# Antibody Recognition of a Helix and Strand Edge on an A/B Barrel

A protein surface that mixes charged side chains, nonpolar patches and exposed backbone poses a problem of compensation. A binder gains by covering nonpolar groups, but each polar group it takes out of water needs a new partner. Here an antibody Fv faces such a surface on a stress-response A/B barrel domain-containing protein from Ustilaginomycotina.

Target sequence: MTITHIVSFRYANSVSEAERNKYFDELLALKHTCLRDGKPYIRALVGGCANTSPEGAGKGFDHTFVVTFASADDVKHYLETDDVHMEFASRVKPLLADAFIYDFETVEA

Starting Fv: VH: EVQLVQSGAEVKKPGSSVKVSCKASGYTFTDEAMHWVRQAPGQGLEWIGEIYPAIGFTKYNQKFKDRATLTVDKSTSTAYMELSSLRSEDTAVYYCARTESTSALDGIGVWGQGTLVTVSS VL: DIQMTQSPSSVSASVGDRVTITCKASQSSTKWRAWYQQKPGKSPKLLIYKKGKLASGVPSRFSDSGSGTDFTLTISSLQPEDFATYFCQQIGLLTDTFGGGTKVEIK

This is the structural model for those sequences.
């Protein structure tokens, strides 16, 4: 069962654009650096750094990522066990004013 | 040796404010988040919020968002917690505390001695 | 906000007993947790953080287990100095939350 993991960040106003871009690039890199049993396990990871949603529908979030996992077990590993992801999360956490996280079992048309 | 030394006990009237200080030593003050936690008599621990001194960014427990203010003075390595509109249920020991290591996800390993704030008419 | 339910609220035990204390988070994504010991009149003391890492000077009779929403502190053989109140903590991306505490009392 493929799982889609959506993550949106809103940074503290004091965080520079250069710093935001650094963390944007680092999160994209997790596709290759996050391992399970020595192997990459993230199937897809895309991100956007320009919120173009109309009428304020983007809710003020700065960055959004869409991450695809092959299984719920891979999501559990990512969130609970993956030291690379956890180290990244520990560095971004102090900079976040808000976050949105939404996970779902993917249904394709 | 890492130490957090807090200001002395305070007795306050309802409706007033209190500002507790926490002087840090033995580490680089701007490297670590500073947490504030309180404990009412006979009760558990209640997280008030945290401040990241390097950038001055604060996060608050929603319960305290409108009454608590966390600040730092980098030149004296001192953190402050101000709580306004005091009520009798704000009577508690207030702690400043720092994370165990440089990771914001680690537990709180270094605690101040606590400051008793008593709110009574 | 994540709520933490800690149980039991108290336990009476004898020296040498195995004691378990359970915390349940209201949401199933708990990945960052800690445990604290507090004796009357003292500041809390960090016991365990991350996935079962003992803080400096904490004896090996203390251990942490669990995943998802449920995690457990175990004292394998209770010692006289272990009579205290214990707290769990969930460390969130935006906020932190403590459990209500478990008082371990002499039987």
């Amino acid at each position: 069962m493929t799982i889609t993991h959506i993550v949106s960040f809103r940074y503290a106003n004091s965080v520079s654009e250069a710093e935001r871009n650094k963390y944007f690039d680092e999160l994209l890199a997790l596709k290759h650096t996050c391992l399970r049993d020595g192997k990459p396990y993230i199937r897809a990871l895309v991100g956007g750094c320009a919120n173009t949603s109309p009428e304020g529908a983007g809710k003020g979030f700065d960055h959004t990522f869409v991450v695809t996992f092959a299984s719920a077990d891979d999501v559990k590993h990512y969130l609970e066990t993956d030291d690379v992801h956890m180290e990244f999360a520990s560095r971004v956490k102090p900079l976040l004013a808000d976050a949105f996280i939404y996970d779902f079992e993917t249904v394709e048309a | 040796e890492v130490q957090l030394v807090q200001s002395g006990a305070e007795v306050k009237k309802p409706g007033s404010s209190v500002k507790v200080s926490c002087k840090a030593s033995g580490y680089t003050f701007t490297d670590e988040a500073m947490h504030w936690v309180r404990q009412a008599p006979g009760q558990g621990l209640e997280w008030i919020g945290e401040i990241y001194p390097a950038i001055g960014f604060t996060k608050y427990n929603q319960k305290f968002k409108d009454r608590a203010t966390l600040t730092v003075d980098k030149s004296t390595s001192t953190a402050y917690m101000e709580l306004s509109s005091l009520r009798s249920e704000d009577t508690a020991v207030y702690y400043c505390a720092r994370t165990e290591s440089t990771s914001a996800l680690d537990g709180i390993g270094v605690w101040g001695q606590g400051t008793l704030v008593t709110v009574s008419s | 906000d994540i709520q933490m339910t800690q149980s039991p609220s108290s336990v009476s035990a004898s020296v040498g007993d195995r004691v378990t204390i359970t915390c349940k988070a209201s949401q199933s994504s708990t990945k960052w947790r800690a445990w604290y010991q507090q004796k009357p009149g003292k500041s809390p003391k960090l016991l365990i953080y991350k996935k079962g890492k003992l803080a400096s000077g904490v004896p090996s009779r203390f251990s942490d287990s669990g995943s998802g929403t449920d995690f457990t502190l175990t004292i394998s053989s209770l010692q006289p100095e272990d009579f205290a109140t214990y707290f769990c903590q969930q460390i969130g991306l935006l906020t932190d939350t403590f459990g209500g505490g478990t008082k371990v009392e002499i039987k």

All structures are predictions, and every binding outcome is computed from them rather than measured. Antibody residues are marked HC (heavy chain) or LC (light chain) and numbered sequentially along each chain; unmarked residues belong to the target.

In the starting model, K93 forms a salt bridge with HC E50 and touches HC A104, HC L105 and LC L93. HC Y52 rests against P94, and HC F57 covers A12, L96 and A97. The light chain extends from the helical residues K76, E80 and M86 to D98 on a strand. Each design makes one change to the parent sequence, meaning the best sequence so far.

## LC G92->W

The predicted effect of LC G92->W is negative. In the parent sequence, this CDR-L3 glycine hydrogen-bonds to K93 through its backbone; with tryptophan, the complex cannot be placed reliably. The large indole may crowd the loop or alter its conformation. Glycine stays.

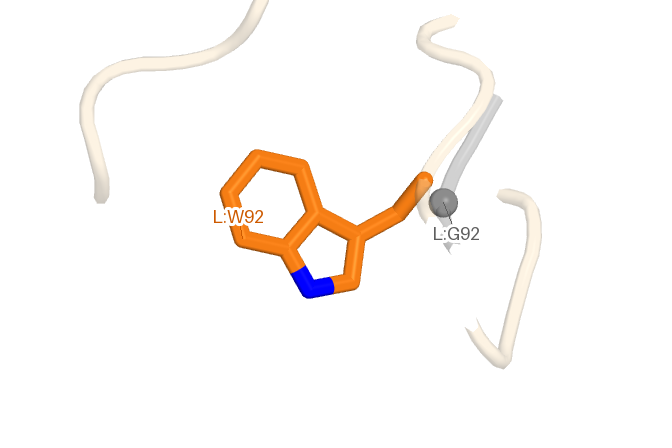
LC G92->W, with the old residue in gray and the new in orange; target residues, blue in other close-ups, are too distant to be drawn. The close-ups each come from a single predicted structure, whose polar contacts are dashed; the text counts only contacts that most of the models share.

## HC L105->H

HC L105->H is expected to hurt. The CDR-H3 leucine lies against A89, S90 and K93 on a target helix, whereas the histidine design yields no dependable arrangement. An imidazole may be poorly placed to satisfy its polar nitrogens here. The change is not carried forward.

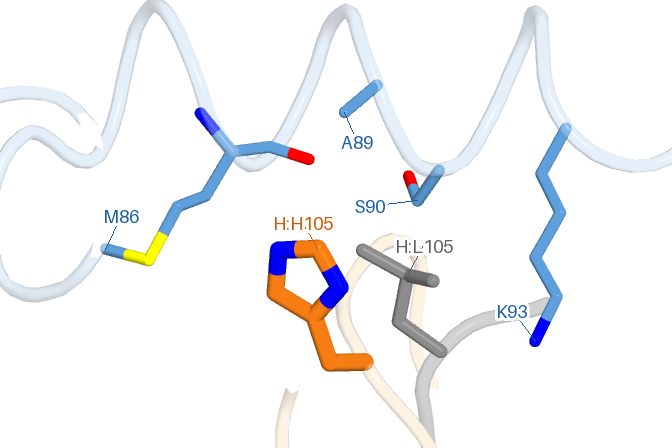
HC L105->H beside M86, A89, S90 and K93.

## LC L94->W

With LC L94->W, the Fv is less likely to bind, by the model. Leucine at this CDR-L3 position touches the strand residue D98. The tryptophan's contacts are uncertain, though a rigid double ring may be too large to lie along the strand. Leucine is retained.

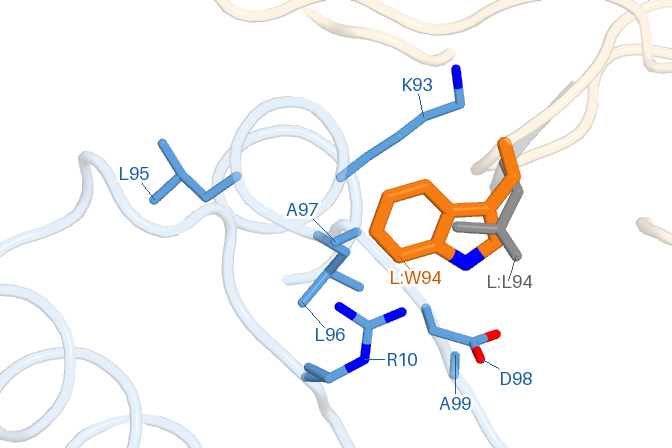
LC L94->W laid onto the parent pose, near R10, K93 and L95 through A99.

## LC S28->N

LC S28->N is predicted to be essentially neutral. Neither serine nor asparagine makes a lasting target contact from this CDR-L1 position, which plausibly explains the tolerance. LC W32 loses its contact with M86 at no evident cost, and the parent sequence stands.

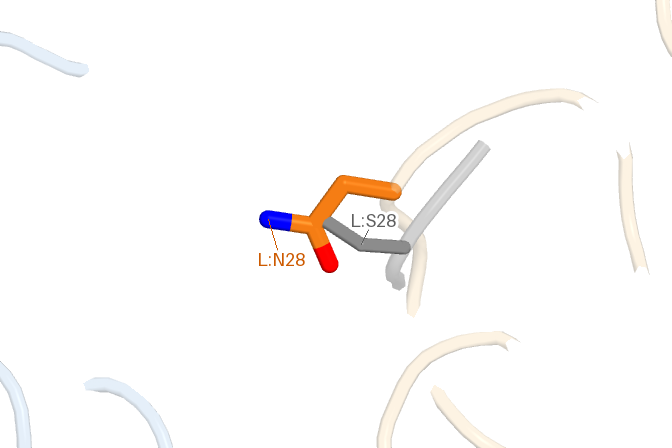
LC S28->N, with no target residue near enough to show.

## HC A33->I

HC A33->I is expected to help. Alanine in CDR-H1 has no consistent contact with the target, but isoleucine reaches P94. HC Y52 also gains contact with L95, and HC A104 with S90. The larger aliphatic group probably fills space beside the nonpolar proline ring. This design becomes the parent sequence.

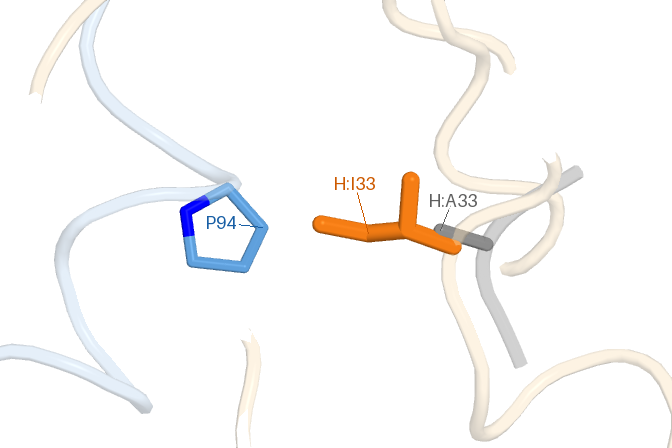
HC A33->I beside P94.

## HC K59->F

For HC K59->F, the predicted effect is strongly negative. The CDR-H2 lysine donates hydrogen bonds to the backbone of K93 and L96, despite lying near the positive charge of K93. Phenylalanine has no side-chain donor, which may be why the model finds no convincing placement for this design. Lysine stays.

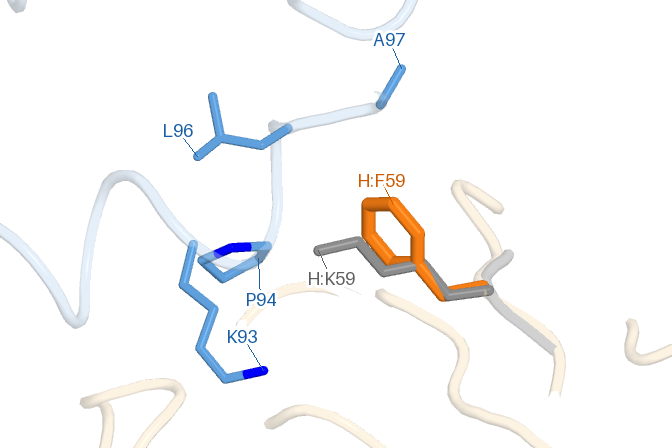
HC K59->F superimposed on the parent pose, with K93, P94, L96 and A97.

## HC K59->Q

HC K59->Q makes the Fv much less likely to bind, by the model. The geometry is again uncertain, so nothing can be seen to replace lysine's bonds to the target backbone. Glutamine can donate hydrogen bonds but is shorter and neutral, suggesting that reach or charge matters as well. The change is dropped.

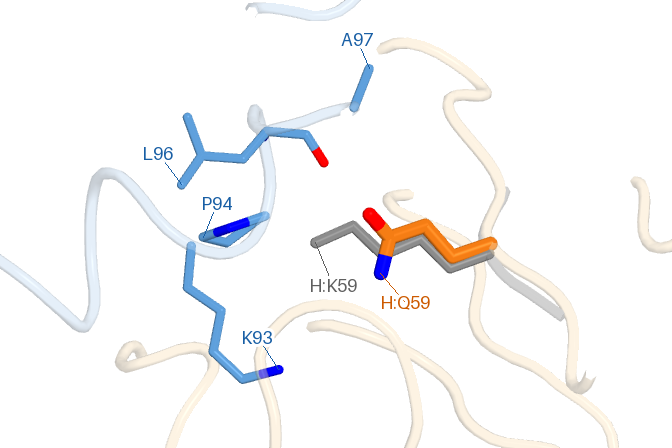
HC K59->Q laid onto the parent pose, with K93, P94, L96 and A97.

## HC D31->K

The predicted effect of HC D31->K is negative. This CDR-H1 aspartate has no regular partner on the target, and the lysine design gives no trustworthy complex, so contacts do not explain the result. Reversing a charge could act at a distance or disturb the loop. Aspartate remains.

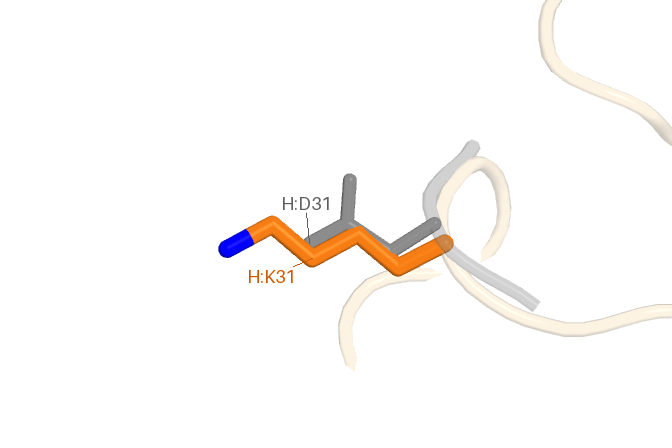
HC D31->K, with no target residue within drawing range.

## HC L105->F

HC L105->F is expected to make little difference. Phenylalanine meets M86, A89, S90 and K93, just as leucine does in the current parent sequence. Elsewhere, gains and losses may cancel: LC T30 reaches L79 and the charges of HC K59 and K93 separate, but the hydrogen bond from LC K51 to T81 and a salt bridge from LC D96 to K93 disappear. The change is not adopted.

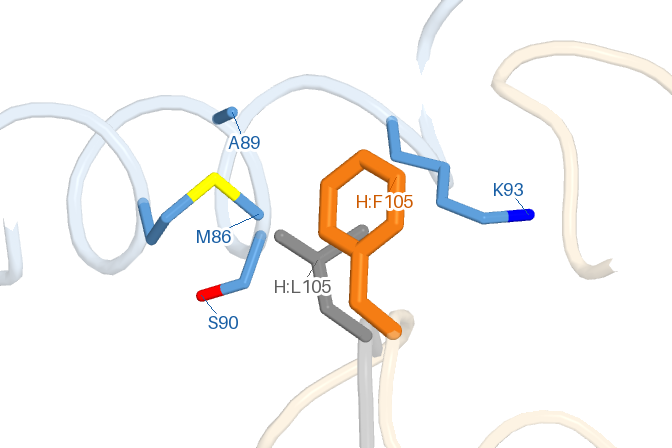
HC L105->F alongside M86, A89, S90 and K93.

## LC L93->A

LC L93->A is expected to hurt badly. The CDR-L3 leucine nestles against K93 and L96, where the target passes from helix toward strand. With alanine, no reliable binding mode emerges. A methyl group is probably too short to cover this nonpolar surface, and leucine is kept.

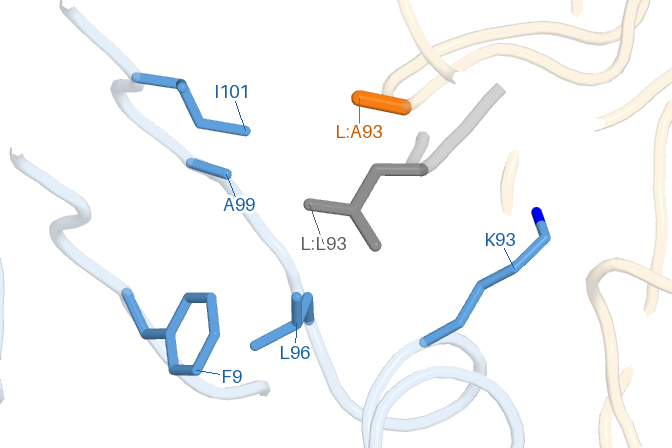
LC L93->A overlaid on the parent pose, with F9, K93, L96, A99 and I101.

## LC K31->Y

With LC K31->Y, the Fv is more likely to bind, by the model. Both residues contact L79 and E80 from CDR-L1, and the gain comes despite loss of the hydrogen bond between LC K51 and T81. Lysine shows no salt bridge to E80, so the position may serve mainly to cover surface, which a broad ring could do better. Tyrosine enters the parent sequence.

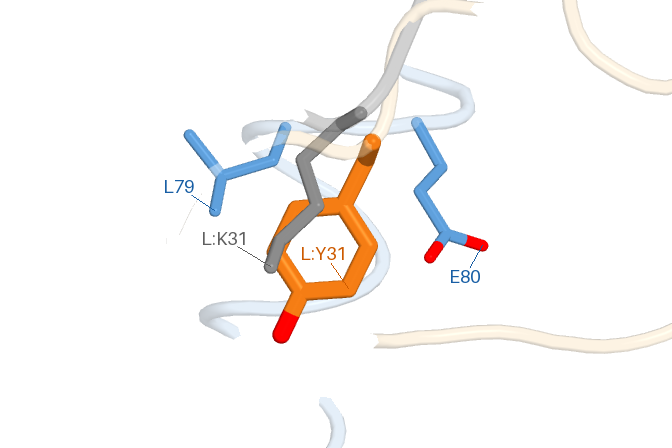
LC K31->Y next to L79 and E80.

## HC F57->N

The predicted effect of HC F57->N is strongly positive. Phenylalanine in CDR-H2 lies over A12, L96 and A97; asparagine keeps the A12 contact and hydrogen-bonds to the backbone of P94 and L96. HC I55 now touches L95 and the LC G68 backbone bonds to E80, while LC L94 loses contact with L96.

The likely lesson is that a stretch of nonpolar residues can still present polar backbone, which an amide can satisfy and a phenyl ring can only cover. Asparagine is carried forward.

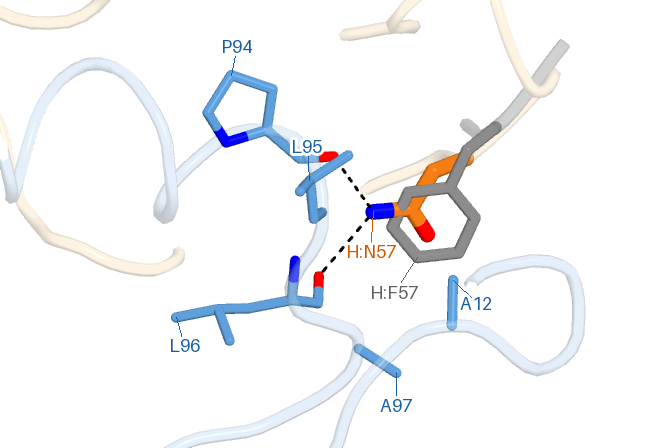
HC F57->N with A12 and P94 through A97.

## LC L93->Q

LC L93->Q leaves the Fv far less likely to bind, by the model. Glutamine touches I101 but gives up leucine's contacts with K93 and L96, and an added contact between HC A104 and S90 does not compensate. Together with the alanine result, this suggests a need for both size and nonpolar character. Leucine stays.

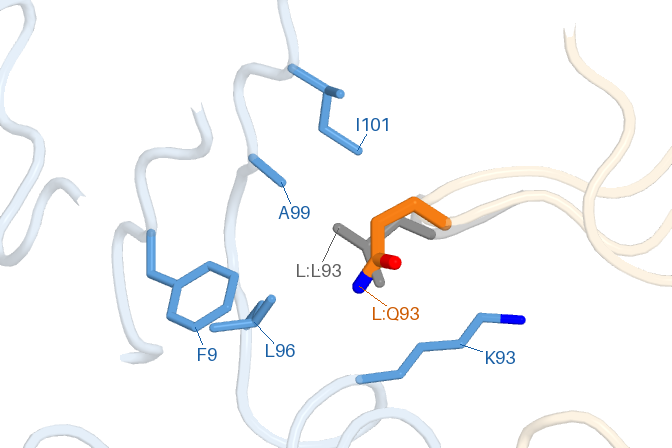
LC L93->Q among F9, K93, L96, A99 and I101.

## LC G92->S

LC G92->S has no appreciable predicted effect. Serine preserves glycine's hydrogen bond to K93, which uses the antibody backbone and requires no particular side chain. The position apparently accepts a small substituent, though not the bulk of tryptophan. The parent sequence keeps glycine.

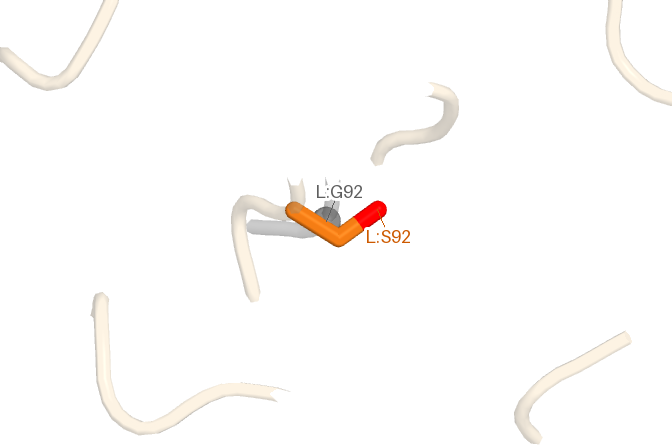
LC G92->S, with no target residue close enough to appear.

## HC N57->Y

HC N57->Y is expected to hurt considerably. Tyrosine contacts A12, L96 and A97, as phenylalanine does, and forfeits the hydrogen bonds to the P94 and L96 backbone. HC I55 also leaves L95, and LC S67 loses its bond to K76. The hydroxyl, at the far end of a ring, is presumably misplaced to substitute for the amide. Asparagine remains.

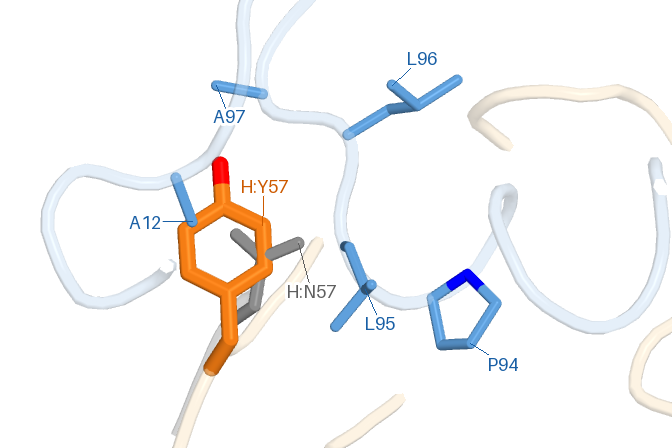
HC N57->Y facing A12 and P94 through A97.

## HC N57->M

For HC N57->M, the predicted effect is negative. Methionine touches A12 and A97 but cannot donate asparagine's hydrogen bonds. LC Y31 and LC L93 gain contact with I101, while LC L93 loses L96 and LC S67 no longer bonds to K76. Since a flexible chain also falls short, the rings' drawback is probably more than bulk alone. The change is set aside.

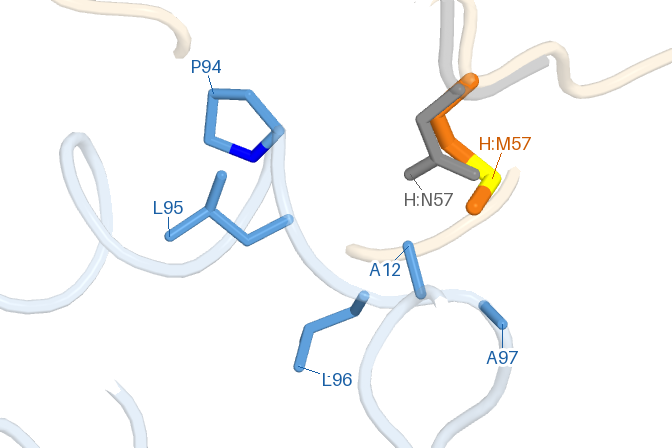
HC N57->M near A12 and P94 through A97.

## HC K59->R

HC K59->R makes the Fv less likely to bind, by the model. In this parent sequence, lysine bonds to the K93 backbone. Arginine keeps that bond, reaches the L96 backbone and leans against K93, still close to its like charge; the LC L93 backbone also bonds to K93.

These added contacts do not explain the decline. Retained charge may account for a milder penalty than with phenylalanine or glutamine, while the broader guanidinium may fit less well than an ammonium group. Lysine is kept.

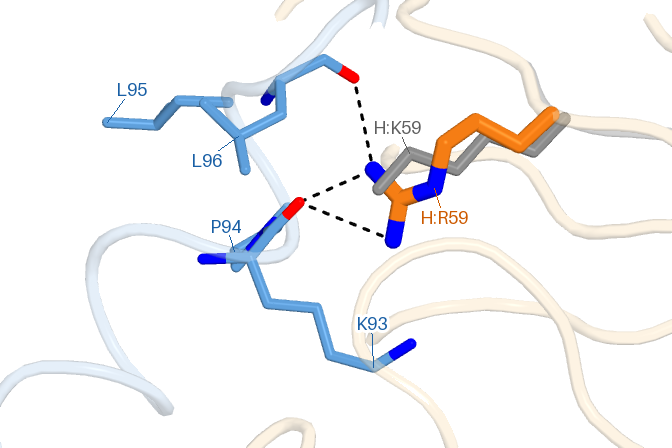
HC K59->R beside K93, P94, L95 and L96.

## HC L105->T

HC L105->T is expected to help. Threonine retains leucine's contacts with S90 and K93 but releases M86, which LC T30 now touches. LC Y31 gains a backbone-to-backbone hydrogen bond with L79, while HC I33 loses contact with P94.

A smaller residue may let CDR-L1 settle closer to the target. Polarity alone is an unlikely explanation given the histidine result, and phenylalanine shows that bulk can be tolerated. Threonine is carried forward.

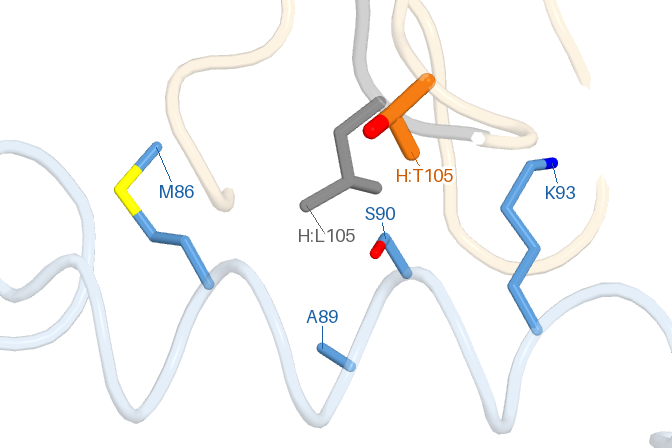
HC L105->T with M86, A89, S90 and K93.

## The resulting Fv

The best design combines HC A33->I, HC F57->N, HC L105->T and LC K31->Y. By the model, it is far more likely to bind than the starting Fv, and its interface is predicted with confidence.

Final Fv: VH: EVQLVQSGAEVKKPGSSVKVSCKASGYTFTDEIMHWVRQAPGQGLEWIGEIYPAIGNTKYNQKFKDRATLTVDKSTSTAYMELSSLRSEDTAVYYCARTESTSATDGIGVWGQGTLVTVSS VL: DIQMTQSPSSVSASVGDRVTITCKASQSSTYWRAWYQQKPGKSPKLLIYKKGKLASGVPSRFSDSGSGTDFTLTISSLQPEDFATYFCQQIGLLTDTFGGGTKVEIK

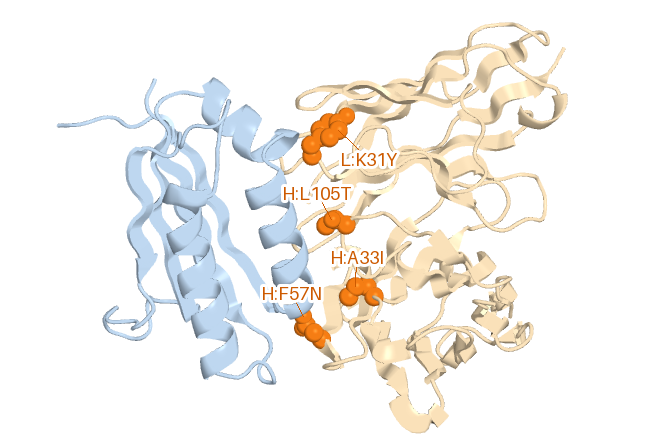
The whole final complex, with the target in pale blue, the Fv in pale orange and side chains that differ from the start as orange spheres.

## What this target asks of a binder

The predictions favor an interface centered on K93 through L96. K93 receives a salt bridge from HC E50 and a backbone hydrogen bond from LC G92, while HC Y52 and HC I55 cover the P94 and L95 surface. Among the positions varied, the sharpest preferences are for a compact amide at HC 57 and lysine at HC 59, both bonding to target backbone, and for nonpolar leucine at LC 93.

Around this center, the model favors isoleucine at HC 33, although its P94 contact does not persist, a small threonine at HC 105, and an aromatic tyrosine at LC 31 against L79 and E80.

The predictions argue against rings or methionine at HC 57, a shortened or polar side chain at LC 93, and every tested replacement of HC K59, even arginine. They also disfavor tryptophan at LC 92 or LC 94, histidine at HC 105 and charge reversal at HC 31. Overall, they favor a binder that gives the exposed backbone hydrogen-bond donors and fits suitably sized nonpolar groups around it.